The target is a putative bacterial methyltransferase.

Target sequence: MPHSHDRQAGADNTYAAVFDAVRRIPAGRVTTYGRIARLIGRPRAARQVGYAMHRCPSGLPWHRVINAQGRISLPAASTAALAQRRRLEEEGVVFIGGKVDLDRFGWPDRD

Starting minibinder: PSIAEIVEDFSAKLGFFQLALSGLKNYKDDPEIKGLIREFKRLIEELARTGDRSLIPRLEALAERINDKLWEAYEADEAAAAQ

Modelled complex:
């Protein structure tokens, strides 16, 4: 068994795994920090996934990641939050009261 | 990609930097990190106003510095919490 829990190597592997998961989110779907954490085999690491997003490469669909409440976590009315909502709406995602229905739009499908 | 798309992507990074900073325990008011983020915002606004693509490598380099500083501060918070 490799020493995968090396702190620096583990942090680098976590970033790569997060970005691979983000790359896989289909247009018109969303995921959450917690779902990404589970997908990468680190179900208690949602906070670390959130932190990884500040390093997300610009070419990846960062806009498809929202919080567990179905809301955009960026500051309300900020340029970034408005852009994220616009991109999701252009892909067919529906916001009701600032919230996305994760049963309808959530990825991956559990059912 | 268009200047508008590039500005949107950098603006998203700015938002994530601000969110990450606000989530720190001991470094939320760190003047070095805040100063770097303020300069990042200024360069985004300049790119949006001028369309000067030569600002893109400067924005990328500054984002990398901010990423490193935020990660260092996060690790320091985690170490302090574990004491």

All structures and binding outcomes here are computed predictions, and none has been measured in the lab.

The first round makes the swap W71D in the binder's third helix, where the tryptophan rests against target A11 and Y15. The variant is predicted to bind far more tightly and becomes the best design so far. D71 hydrogen-bonds to target Y15 and H54 and forms a salt bridge with R55, although binder N67 loses its hydrogen bond to H54. A small carboxylate probably suits this cluster of donors and positive charge better than a bulky ring does.

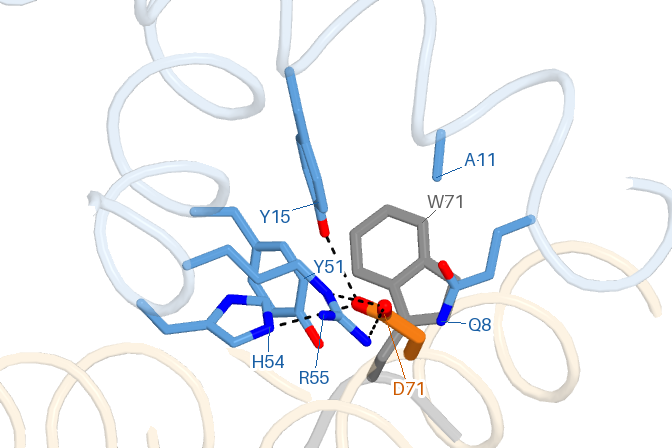
W71D beside target Y15, H54 and R55, with the old side chain in gray, the new one in orange and target residues in blue. The close-ups each come from a single predicted structure, whose polar contacts are dashed; a bond that most other predictions lack is treated as absent in the text.

Round two combines A20N and D71M. Binder A20, in the first helix, lies against target Y51 and H54, while D71 holds the polar contacts just described. The pair is a much poorer predicted binder and is dropped. No reliable bound arrangement emerges. Crowding at position 20 or loss of the carboxylate could each be responsible.

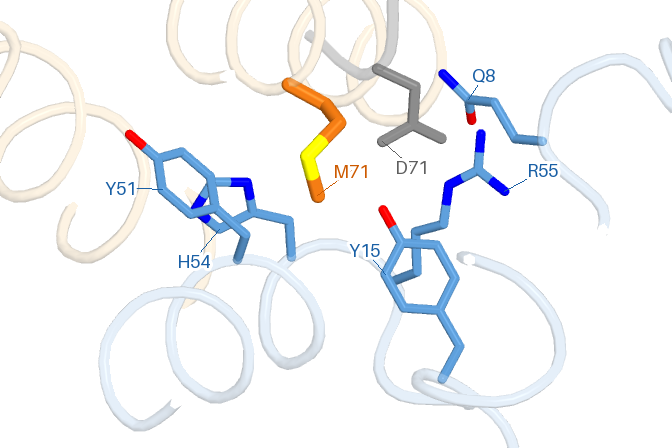
D71M near target Y15, Y51, H54 and R55.

Next come A12M and K13R in the first helix, where the alanine touches target W62 and the lysine hydrogen-bonds to the backbone of target C56. Together they are predicted to be harmless but no help, and neither is kept. M12 reaches target W62, A83, Q84 and R87, whereas R13 finds no steady partner and binder S11 leaves target T79 and A80. The gains and losses may cancel.

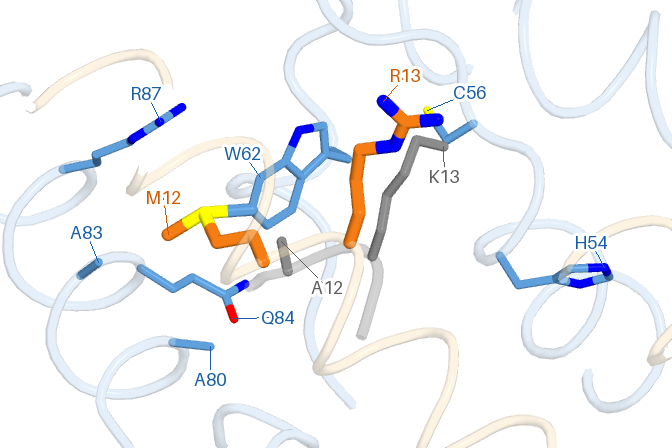
A12M and K13R with target C56, W62, A83, Q84 and R87.

Round four tries K13G, again replacing the lysine that bonds to target C56. It underperforms badly in silico and is discarded. Glycine makes no lasting target contact, and among the shifts elsewhere, binder K25 approaches the like-charged target R47. The previous round lost the C56 bond at no net cost, so glycine's tendency to loosen a helix may be the larger problem.

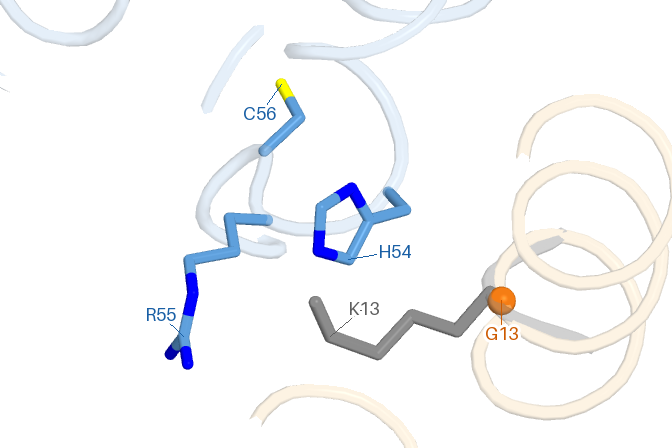
K13G beside target H54, R55 and C56.

Round five pairs D9E in the first helix with N67P in the third. The aspartate forms a salt bridge with target R87, and the asparagine leans on target H54 and R55. Predicted binding is much tighter, and both swaps join W71D in the best design so far. E9 only grazes target S58. P67 stays against H54 and R55 and adds a backbone hydrogen bond to R55, while binder D71 gains hydrogen bonds to target Y51. The third helix may be seated better, but neither swap can be credited alone.

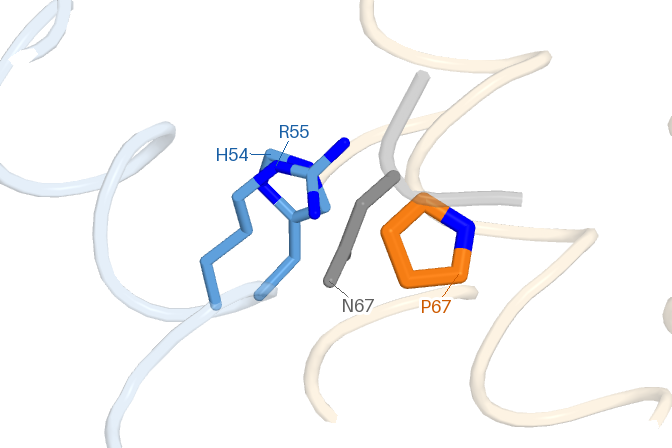
N67P next to target H54 and R55.

The swap E8D shortens a first-helix glutamate that touches target A83 and forms salt bridges with R86 and R87. This variant is predicted to bind more weakly, so glutamate stays. D8 hardly reaches A83 and makes neither bridge. The charge is unchanged, which suggests that length matters here.

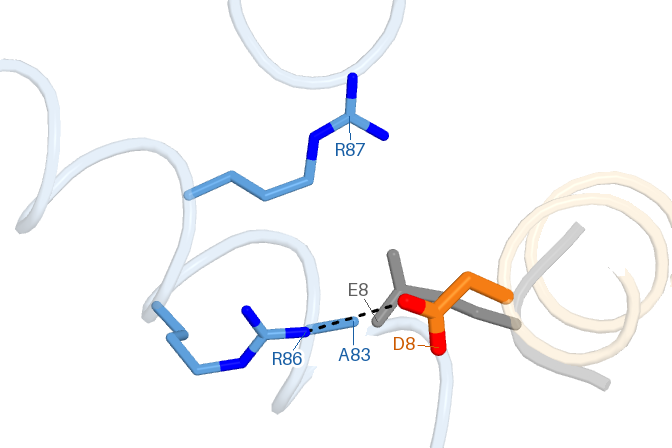
E8D facing target A83, R86 and R87.

In round seven, D71Q replaces the aspartate that now hydrogen-bonds to target Y15, Y51 and H54 and pairs with R55. The swap is predicted to be very harmful and is not kept. Only the bond to Y15 survives. A neutral amide cannot form the salt bridge, and its longer side chain probably fits the other partners poorly.

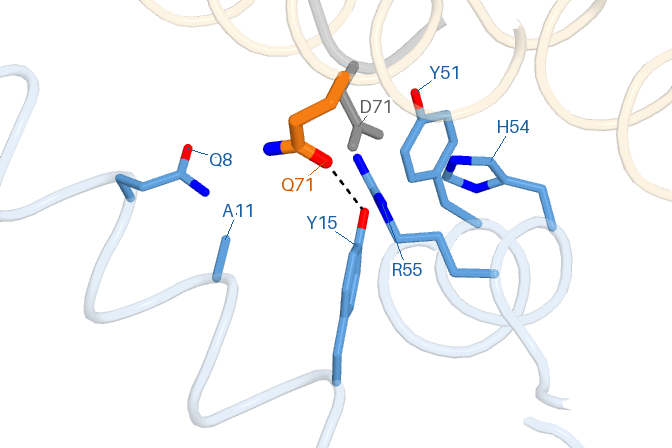
D71Q among target Y15, Y51, H54 and R55.

Round eight makes F16D and Y74M. From the first helix, binder F16 nestles among target M53, H54, W62 and L74, and from the third, binder Y74 lies against target Y51. The design falls far behind in silico and is set aside. It cannot be placed on the target with confidence. Putting a charge into the largely hydrophobic patch around F16 is a plausible cause, though this round does not separate the swaps.

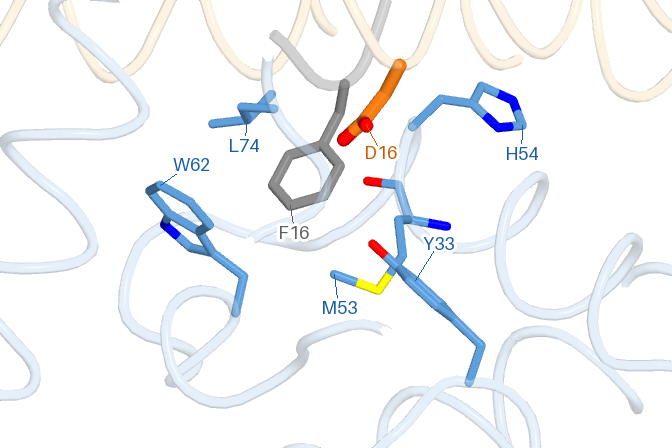
F16D with target M53, H54, W62 and L74.

D71M now appears alone, replacing the aspartate that engages target Y15, Y51, H54 and R55. The result is a far poorer predicted binder, again without a dependable bound structure, and D71 stays. Methionine presumably cannot satisfy these polar partners. This swap could therefore account for round two without any harm from A20N.

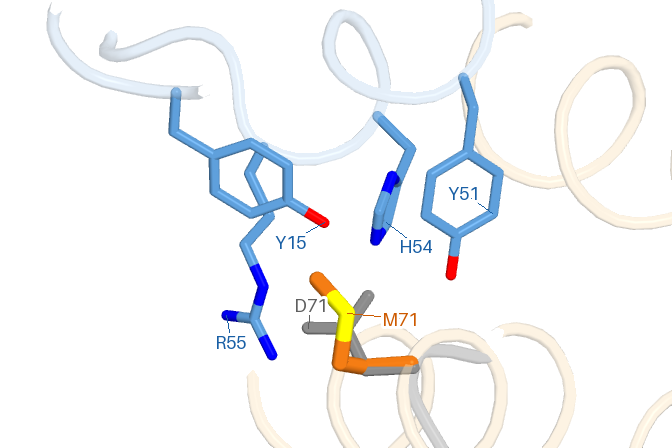
D71M laid onto the earlier design's pose, near target Y15, Y51, H54 and R55.

Round ten changes two acidic residues in the third helix through D68L and E75A. D68 forms a salt bridge with target R55, while E75 has no consistent partner. The variant underperforms in silico, and both acids are retained. L68 merely brushes R55, and A75 makes no steady contact. The missing bridge is the likelier explanation, although the swaps are not tested apart.

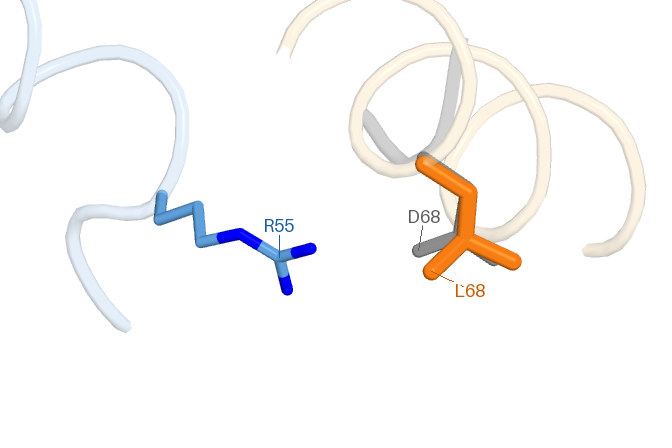
D68L beside target R55.

With E8Q, an amide replaces the carboxylate of the residue that meets target A83, R86 and R87. Binding is predicted to weaken, and the swap is dropped. Q8 still rests on A83 but loses both salt bridges. Read alongside E8D, this suggests that the position needs charge as well as reach.

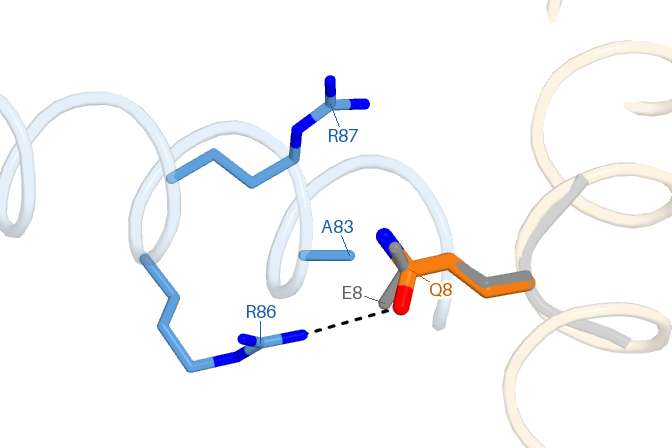
E8Q near target A83, R86 and R87.

Round twelve tries P67S, where the proline touches target H54 and R55 and makes a backbone hydrogen bond to the latter. The variant performs about equally in silico, so the best design so far keeps proline. Serine retains only the packing against R55, while binder K13 gains a hydrogen bond to the backbone of target H54. The proline ring itself thus seems unnecessary for the gain in round five.

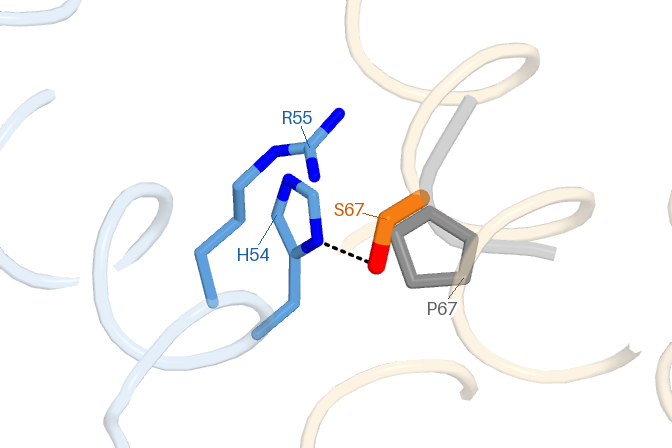
P67S with target H54 and R55.

A20V and Y74M follow. The binder's alanine sits against target Y51 and H54, and its tyrosine also meets Y51. The combination is predicted to be harmful and is not carried forward. Both new side chains keep those partners, but binder L19 parts from target S73, and binder L70 and D71 lose their backbone hydrogen bonds to Y51. The branched valine may push the surfaces apart, though methionine could contribute too.

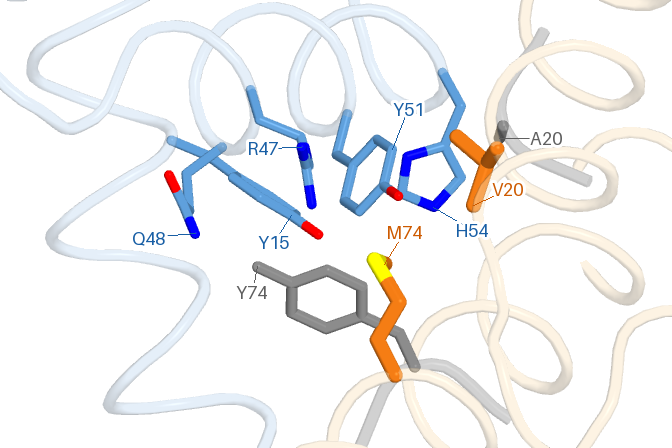
A20V and Y74M around target Y51 and H54.

In round fourteen, E8W puts tryptophan in place of the glutamate that contacts target A83, R86 and R87. This design is predicted to bind much more weakly and is discarded. W8 lies against target W62, A83 and R87, but the salt bridges vanish and binder L19 loses touch with target L74. Added bulk appears to be a poor substitute for charge pairing here.

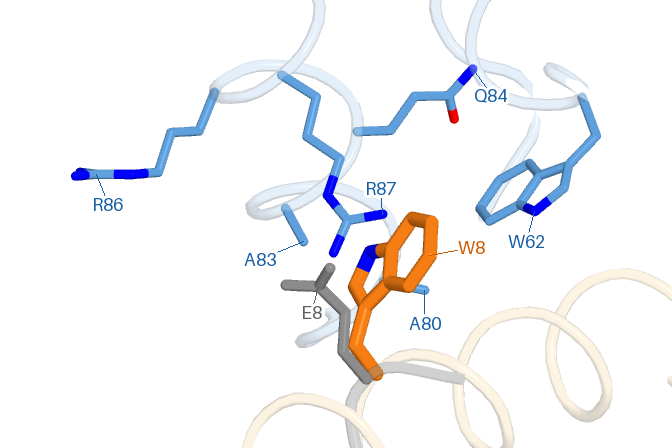
E8W among target W62, A83, R86 and R87.

Y74E exchanges the binder tyrosine resting on target Y51 for a glutamate. Predicted binding is essentially unchanged, and tyrosine stays. E74 still leans on Y51, so an aromatic ring seems optional. That tolerance points toward F16D and A20V as the harmful partners of Y74M, without proving it.

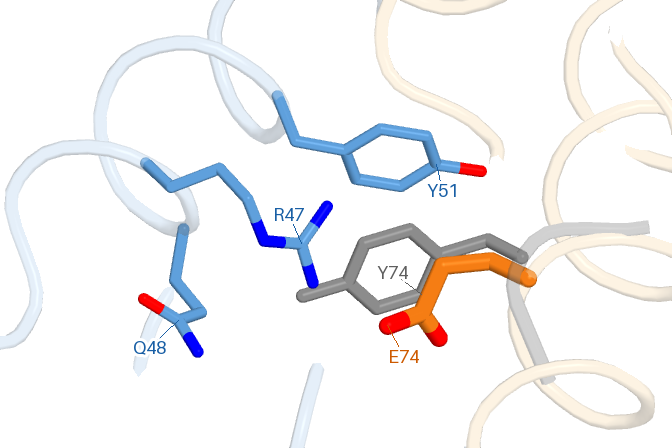
Y74E near target R47, Q48 and Y51.

Round sixteen makes A12I, at the first-helix alanine that touches target W62. The variant outperforms the best design so far in silico and takes its place. I12 spans target W62 and A83, although binder L19 loses contact with target L74 and binder K25 nears the like-charged target R47. The larger hydrophobic side chain probably fills spare room. Methionine also reached farther in round three, where K13R may have masked a benefit.

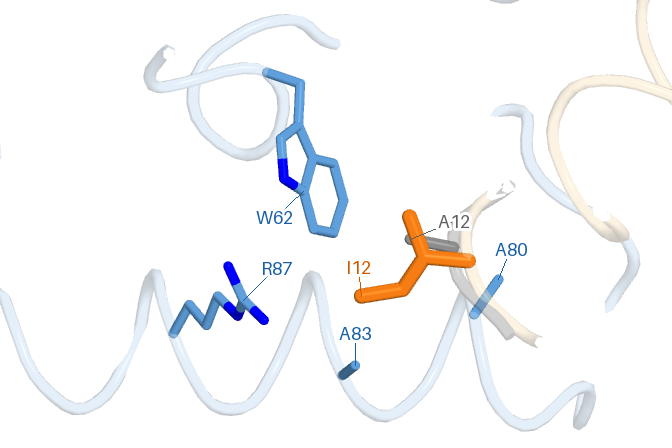
A12I beside target W62, A80, A83 and R87.

The best design overall carries D9E, A12I, N67P and W71D, and it is predicted to bind far more tightly than the starting design.

Final sequence: PSIAEIVEEFSIKLGFFQLALSGLKNYKDDPEIKGLIREFKRLIEELARTGDRSLIPRLEALAERIPDKLDEAYEADEAAAAQ

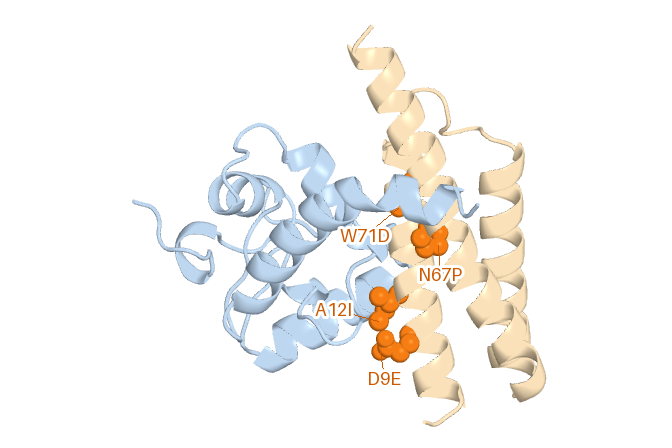
The whole final complex, with the target in pale blue, the binder in pale orange and the side chains that differ from the start as orange spheres.

The predictions favor a binder that meets this target's arginines with well-placed acids on either side of a hydrophobic center. On the third helix, the clearest preference is for aspartate at position 71, which links target Y15, Y51, H54 and R55. Tryptophan, glutamine and methionine all fare much worse there. Binder D68 also pairs with R55 and is probably worth keeping. On the first helix, position 8 favors glutamate, which has both the length and the charge to engage target R86 and R87. Binder E9 also pairs with R87 in the final model, though its separate contribution is unknown.

Between these charged sites, the predictions favor isoleucine at binder position 12, against target W62 and A83. Paired swaps suggest, less firmly, keeping the binder's aromatic F16 and small A20. There is more freedom at position 67, where serine does about as well as proline, and at 74, where glutamate matches tyrosine. The changes to avoid are removing the charge at 8 or 71, shortening the acid at 8, placing glycine in the helix at 13 and, probably, burying a charge at 16.